Nanobody edits against the calponin-homology domain of nuclear anchorage protein 1

The binder covers a patch of helices and adjoining loops on the calponin-homology domain of Caenorhabditis elegans nuclear anchorage protein 1, a surface mixing nonpolar, polar and charged side chains. Every structure and outcome here is computed rather than measured.

Target sequence: KAQKNTFTRWINFHLEEHSSSGRIEDLFEDIRDGVLLCHLIEVLTGEALAVHKGRVSKRVHHIANLTTALTVLRRRGLELINNNAADIADGNPRIVLGLIWQIILHFQ

Starting nanobody: QLQLVESGGGLVQAGGSLRLSCTASGSTVIMGWFRQGPGKEREFVAVIRVSNGRTYYVDSVKGRFTISRDNAKNTLYLQMNSLKSEDTAVYYCAALSAQQPGYMYWGKGTRVTVSS

Computed backbone of the complex, before any changes:
């Protein structure tokens, strides 16, 4: 719970630099569609990512966004042990926290 | 499944030192320390990547705290020097499991009290 808030603040600090991004209010719910994760990666890397932002919130679009994000992170050298888009789309707290922790370690 | 057991907490005077330990029951890829001070949210302190020893620290502890690991003992350490009253907290060991899926696990915590 408290570790969720620490990670949320770190993410939102960076998302402030993104001209069109929203913010995390509930980490485990708000990460699921992959949009904010892609925006975070755009800020951290300077790359533009293809993000599905449509109002139709379908799992296939969530998986596509998360797969895009994970692909960029792996290309940047993150050792994403057993992180897959489906688990993140499901909002699994242990998977989500582990992912954010890996991102923090790599980019800070 | 993965168990993390902290030790080494205690009472120390400001300016003093303590070394915390955390033993993991299984393989890990990232290990680190969080802390929760009285009336505060749990905050990140330090992290180490097991494969290459890369570390990261929150600014408030840089230069005073050192995270390290003994691979043979599967044990994580936090050397805390120049302790301040604001370092008073329960310190939690955390780890990302090497087993699939890579779950994040927590220890029960060890208390550090820094007195003036």
């Amino acid at each position: 719970k408290a570790q969720k808030n620490t990670f949320t603040r770190w993410i939102n600090f960076h998302l402030e630099e993104h001209s069109s991004s929203g913010r995390i209010e509930d980490l485990f719910e708000d990460i699921r569609d992959g949009v904010l994760l892609c925006h975070l990666i755009e800020v951290l890397t300077g790359e533009a990512l293809a993000v599905h932002k449509g109002r139709v919130s379908k799992r296939v679009h969530h998986i596509a966004n998360l797969t895009t994000a994970l692909t960029v992170l792996r290309r940047r050298g993150l050792e994403l042990i057993n992180n897959n888009a489906a688990d993140i789309a499901d909002g699994n707290p242990r998977i989500v926290l582990g992912l954010i922790w890996q991102i923090i370690l790599h980019f800070q | 499944q993965l168990q993390l057991v902290e030790s080494g907490g205690g009472l120390v005077q400001a300016g003093g030192s303590l070394r915390l330990s955390c033993t993991a029951s299984g393989s890990t890829v990232i290990m680190g320390w969080f802390r929760q001070g009285p009336g505060k949210e749990r905050e990140f302190v330090a992290v180490i990547r097991v494969s290459n020893g890369r570390t990261y620290y929150v600014d408030s502890v840089k230069g005073r705290f050192t995270i390290s690991r003994d691979n043979a003992k599967n044990t994580l350490y936090l050397q805390m020097n120049s302790l301040k009253s604001e370092d008073t907290a329960v310190y939690y060991c955390a780890a990302l499991s090497a087993q699939q899926p890579g779950y994040m696990y927590w220890g029960k915590g060890t208390r550090v009290t820094v007195s003036s």

Numbering is sequential along each chain, with no antibody scheme. Each design edits the incumbent, the best binder so far. CDR1, CDR2 and CDR3 are the nanobody's recognition loops.

Design 1. Problem: How does G102Q compare with the starting binder? Solution: It probably outperforms it and becomes the incumbent. The start has no reliable placement on the target, whereas the new CDR3 glutamine rests against target Asn82 and Asn83. Replacing flexible glycine with an amide side chain may steady CDR3 beside this polar loop.

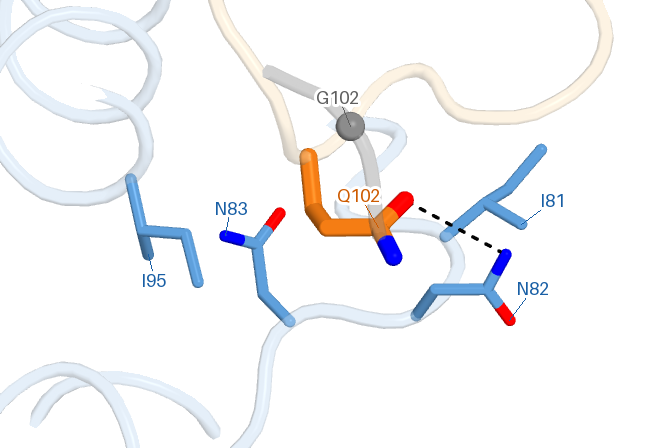
G102Q near target Ile81, Asn82 and Asn83, with the old residue gray, the new orange and the target's residues blue. In every panel, a dashed line is a polar contact in that particular model; the text follows the consensus of the predictions, so the two can differ.

Design 2. Problem: Would you expect V29H with L96I to loosen the binder's hold? Solution: Yes, the predicted hold loosens greatly, and the incumbent stays. Binder Val29 has no consistent contact, while Leu96 in CDR3 lies against target Gly98, Trp101 and Gln102. The edited binder cannot be placed reliably, so neither edit can be singled out.

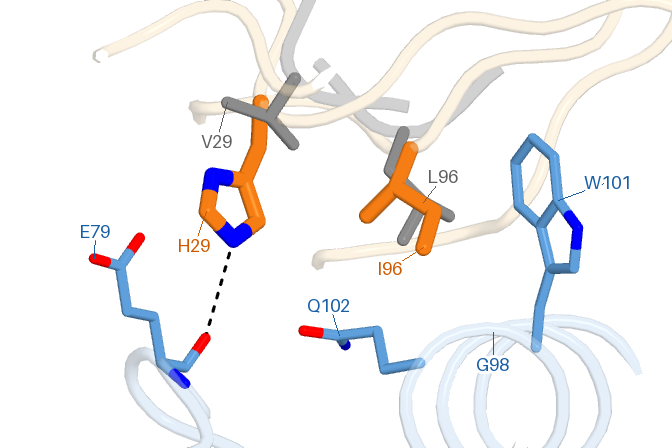
L96I and V29H with target Glu79, Gly98, Trp101 and Gln102.

Design 3. Problem: Do M31A and Y56A reduce affinity? Solution: Yes, predicted affinity falls, and both are dropped. Binder position 31 grazes target Trp101 either way. Binder Tyr56, beside CDR2, leans on target Ile104 and Gln108, but alanine only brushes Leu105. A new salt bridge from binder Arg49 to target Glu79 apparently cannot offset packing lost here and elsewhere.

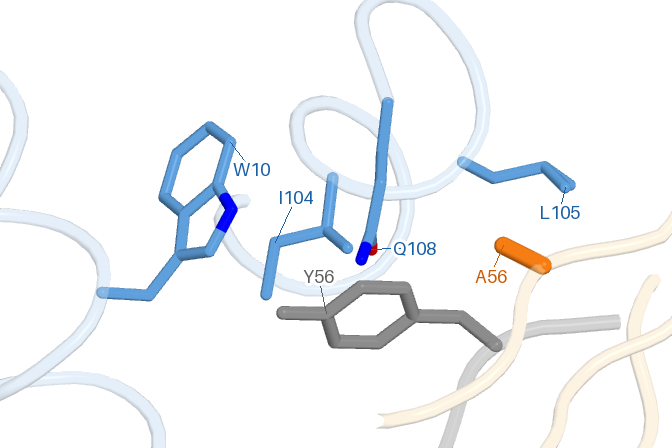
Y56A with target Ile104, Leu105 and Gln108.

Design 4. Problem: Is complex formation favoured or disfavoured by L96F with P101M? Solution: Strongly disfavoured in the prediction, so neither is kept. In CDR3, Leu96 meets the target helix around Gly98 and Pro101 meets target Ile81. Afterwards no dependable arrangement emerges. Phenylalanine may crowd the helix, or losing proline may relax the loop.

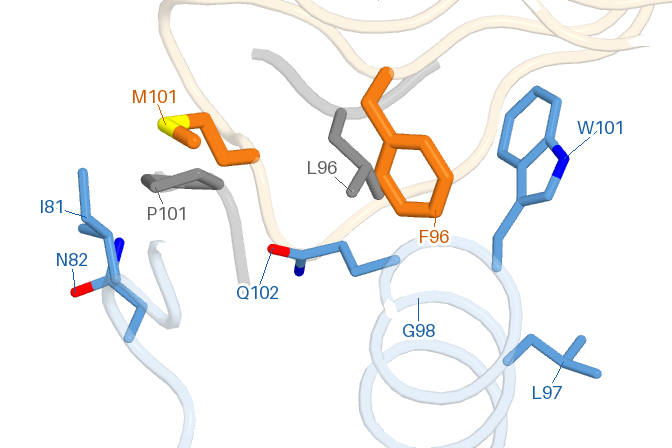
L96F and P101M with target Ile81, Gly98 and Trp101.

Design 5. Problem: Are L96I and Y105W a gain-of-affinity pair? Solution: No, computed affinity drops sharply, and the incumbent stands. Binder Leu96 sits against the target helix, and Tyr105, ending CDR3, skims target Arg94. With isoleucine and the larger tryptophan ring, the binder's placement is uncertain, so contacts cannot explain the drop.

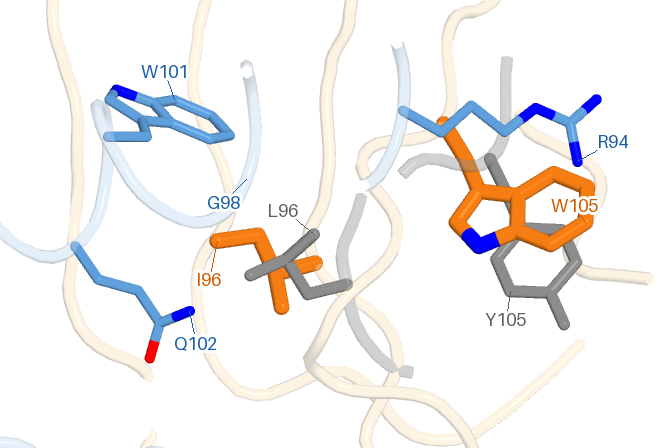
L96I and Y105W with target Arg94, Gly98 and Trp101.

Design 6. Problem: How does A94V with M104D compare with the incumbent? Solution: It probably underperforms by far and is discarded. Binder Ala94 touches target Trp101, while binder Met104 lies against Arg94, Leu97 and Trp101 and shares a backbone hydrogen bond with Arg94. The variant has no settled position, perhaps because aspartate brings charge to a nonpolar patch or valine crowds the tryptophan.

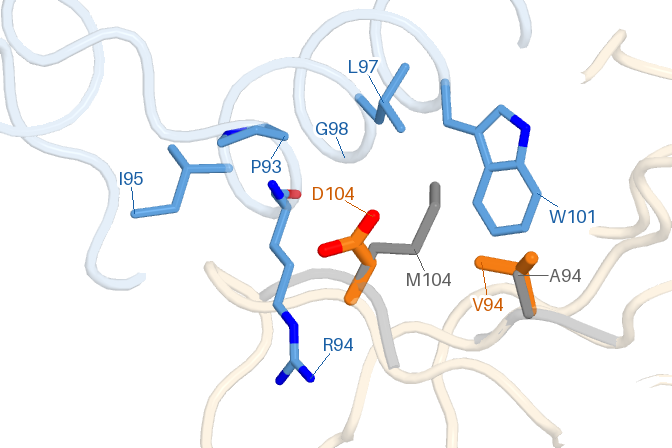
M104D and A94V, laid onto the earlier design's pose, with target Arg94, Leu97 and Trp101.

Design 7. Problem: Would you expect P101K with Y103E to loosen the hold? Solution: No, the modelled hold tightens greatly, and both CDR3 edits join the incumbent. Where proline touches target Ile81, lysine meets Ile95 and forms a salt bridge with Asp87. Binder Glu103 keeps tyrosine's contact with target Ile95 and adds Arg94, while framework Glu41 gains a salt bridge to target Arg9. Charge matching plausibly helps, though neither edit is isolated.

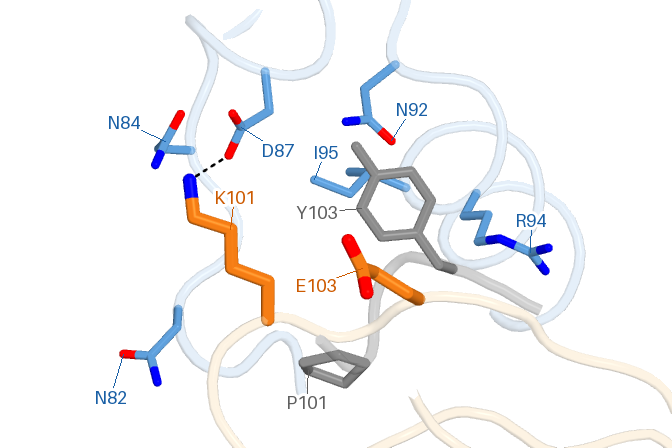
P101K and Y103E, with the old binder laid onto the new pose, near target Asp87, Arg94 and Ile95.

Design 8. Problem: Do S51R and Y105R reduce affinity? Solution: Yes, expected affinity declines, and neither is retained. In CDR2, Ser51 lacks a steady partner, whereas arginine forms a salt bridge with target Glu79. However, replacing binder Tyr105 puts a positive charge against target Arg94, and that repulsion may outweigh the new attraction.

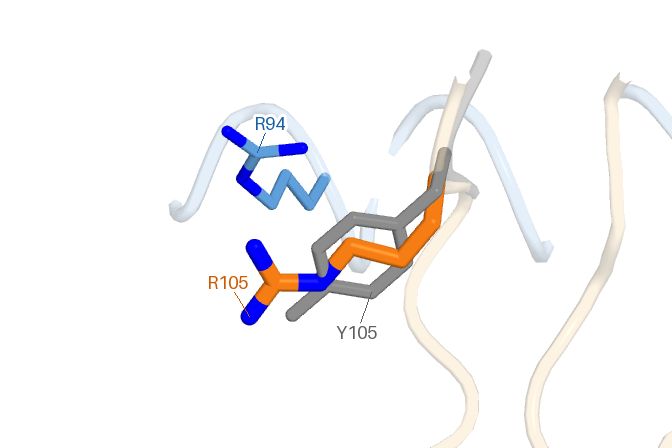
Y105R beside target Arg94.

Design 9. Problem: Is complex formation favoured or disfavoured by L96I with Q102G? Solution: It is predicted to be heavily disfavoured, so the incumbent remains. Binder position 96 keeps its partners. Binder Gln102 by now hydrogen-bonds to target Gln102 and to the backbone of target Glu79 and Ile81. Glycine manages only a backbone bond to Ile81, a plausible source of the loss.

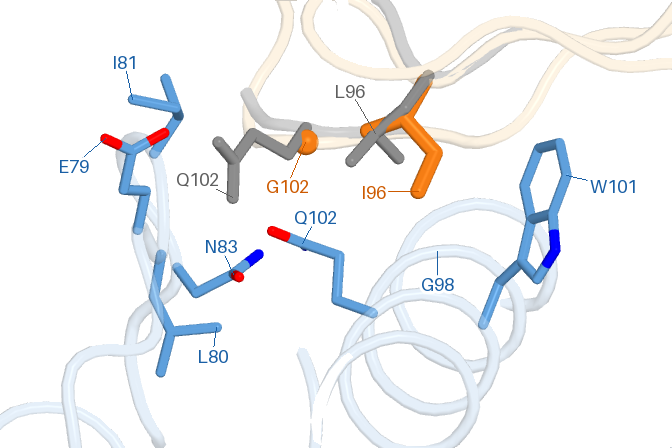
Q102G and L96I with target Glu79, Ile81, Trp101 and Gln102.

Design 10. Problem: Is M104L a gain-of-affinity edit? Solution: No, it reduces predicted affinity and is set aside. Leucine preserves the backbone bonding to target Arg94 and the contacts with Leu97 and Trp101, but loses Gln3 and Phe7. Methionine's longer, flexible chain seems better able to span this patch.

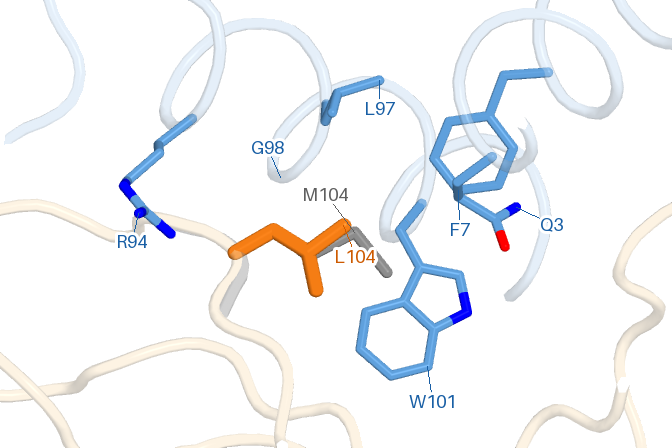
M104L with target Gln3, Phe7, Leu97 and Trp101.

Design 11. Problem: How does A94F compare with the incumbent? Solution: It probably underperforms by a wide margin, so alanine stays. Both residues touch target Trp101 from the base of CDR3, but with phenylalanine, binder Glu41 and Arg42 lose contacts with target Ala2, Thr6 and Arg9. The bulky ring may push the framework away from that helix.

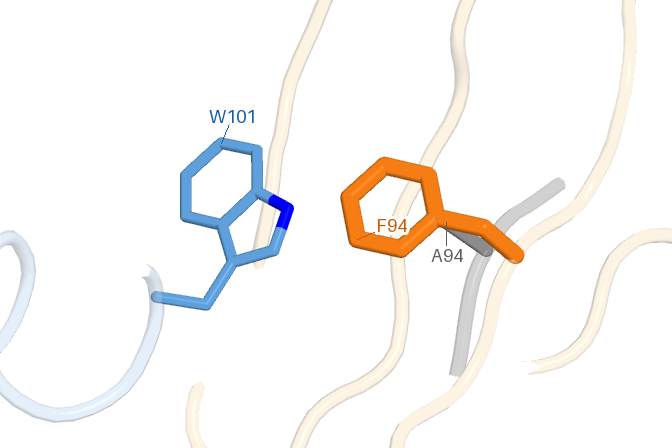
A94F beside target Trp101.

Design 12. Problem: Would you expect V29H with L96I to loosen the present incumbent's hold? Solution: No, the predicted hold tightens, and both are carried forward. Binder position 29, in CDR1, still has no regular partner, and Ile96 meets the same target residues as leucine. Only a contact between binder Val47 and target Trp101 is new, which explains little. The contrast with design 2 suggests that the pair's effect depends on the intervening CDR3 edits.

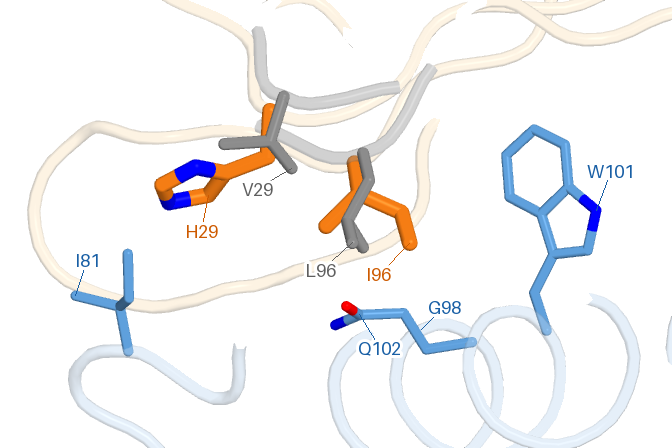
L96I and V29H with target Ile81, Gly98, Trp101 and Gln102.

Design 13. Problem: Do I30A and K101A reduce affinity? Solution: Yes, computed affinity falls steeply, and both are rejected. Ile30 in CDR1 covers target Trp101, Gln102 and Leu105, while alanine scarcely reaches Leu105. Binder Ala101 retains target Ile95 but forfeits lysine's salt bridge with Asp87. Lost nonpolar packing and lost charge pairing could each contribute.

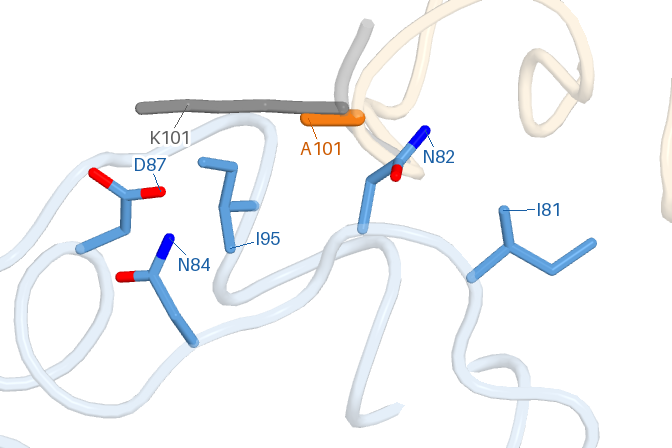
K101A with target Asp87 and Ile95.

Design 14. Problem: Is complex formation favoured or disfavoured by K101Y with Q102L? Solution: Strongly disfavoured as modelled, leaving the incumbent in place. Tyrosine touches target Asn82 instead of Asp87 and Ile95, abandoning the salt bridge. Leucine still meets target Leu80, Ile81 and Asn83 but cannot supply glutamine's hydrogen bonds. Packing alone appears insufficient along this loop.

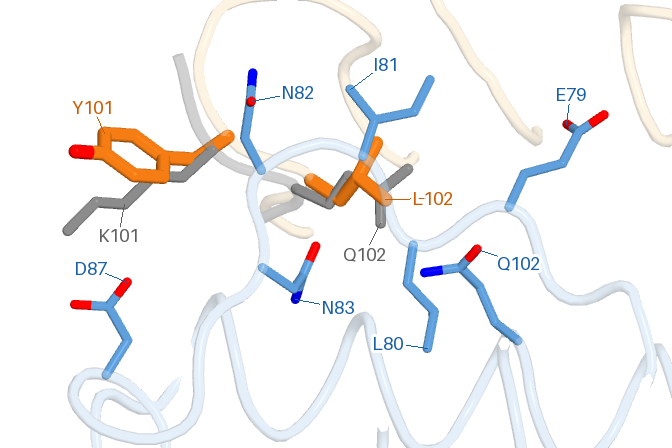
Q102L and K101Y with target Glu79, Ile81, Asn82 and Asp87.

Design 15. Problem: Are G32E and Y105N a gain-of-affinity pair? Solution: No, predicted affinity is far lower, and neither is adopted. Binder Gly32 just reaches target Trp101, and binder Tyr105 rests on Arg94. No trustworthy placement survives the edits. Glutamate may force bulk and charge against the tryptophan, while asparagine offers the arginine less surface.

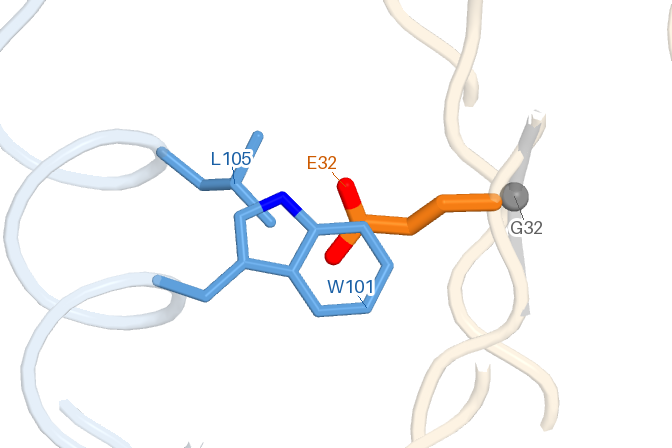
G32E, laid onto the earlier design's pose, with target Trp101 and Leu105.

Design 16. Problem: How does Q102G with M104F compare with the incumbent? Solution: It probably underperforms and is not kept. Phenylalanine preserves methionine's contacts and adds packing against target Arg94 and Gly98. Glycine, however, reduces glutamine's network to a backbone bond with target Ile81. That loss may dominate, leaving phenylalanine's own effect unknown.

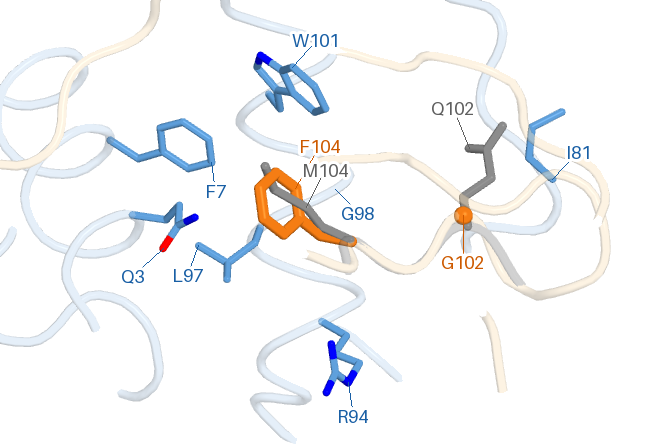
M104F and Q102G with target Phe7, Ile81, Arg94 and Trp101.

Design 17. Problem: Would you expect A95L to loosen the hold? Solution: No, the predicted hold is about unchanged, and the incumbent keeps alanine. Either side chain at this CDR3 position only skims target Trp101, so the added bulk presumably lies mostly outside the interface.

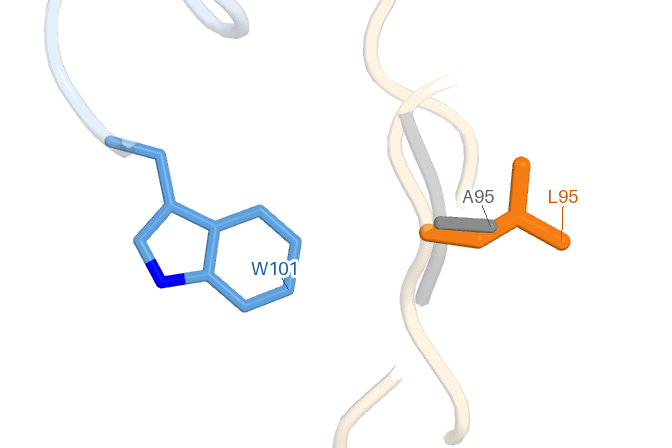
A95L near target Trp101.

Design 18. Problem: Do I96N and Q102G reduce affinity? Solution: Yes, modelled affinity drops greatly, and the incumbent stands. Asparagine exchanges isoleucine's packing against target Gly98, Trp101 and Gln102 for a hydrogen bond to the Gly98 backbone. Glycine loses glutamine's hydrogen bonds and merely grazes target Ile81, Arg94 and Gly98. The new bond seems poor compensation for these combined losses.

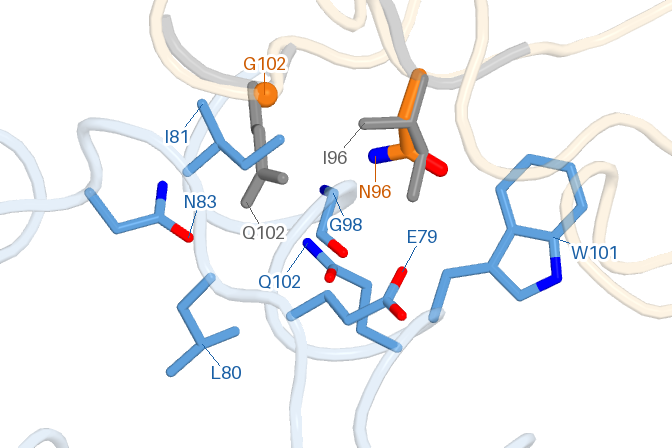
Q102G and I96N with target Ile81, Gly98, Trp101 and Gln102.

The overall best is design 12, which carries V29H, L96I, P101K, G102Q and Y103E. It has a confidently modelled interface and is predicted to bind far better than the start.

Final nanobody: QLQLVESGGGLVQAGGSLRLSCTASGSTHIMGWFRQGPGKEREFVAVIRVSNGRTYYVDSVKGRFTISRDNAKNTLYLQMNSLKSEDTAVYYCAAISAQQKQEMYWGKGTRVTVSS

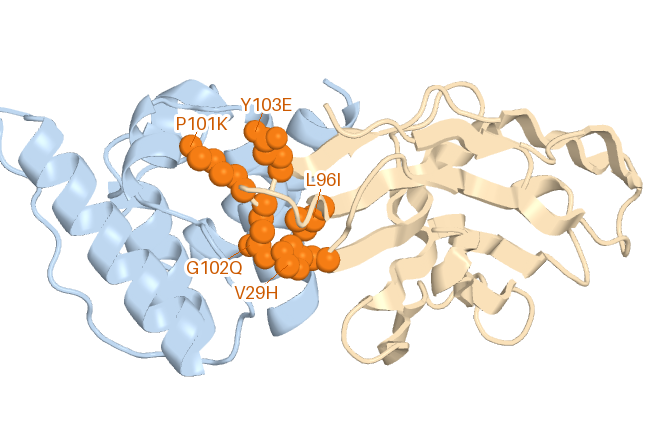
The whole final complex, with the target pale blue, the binder pale orange and side chains that differ from the start as orange spheres.

The predictions favour a binder that surrounds target Trp101 with nonpolar side chains: Ile30, Phe34, Val47, a small Ala94, an aliphatic residue at 96, and Met104, which also reaches target Phe7. Around this core they favour polar complements, with binder Gln102 hydrogen-bonding to the target loop at Glu79 and Ile81, Lys101 paired with target Asp87, Glu103 beside target Arg94, and Glu41 paired with target Arg9.

Single edits argue against phenylalanine at binder position 94 and leucine at 104, while 95 tolerates leucine. With less certainty, paired edits suggest avoiding glycine or leucine at 102, acids at 32 or 104, arginine at 105, alanine at 30 or 56, and loss of the positive charge at 101.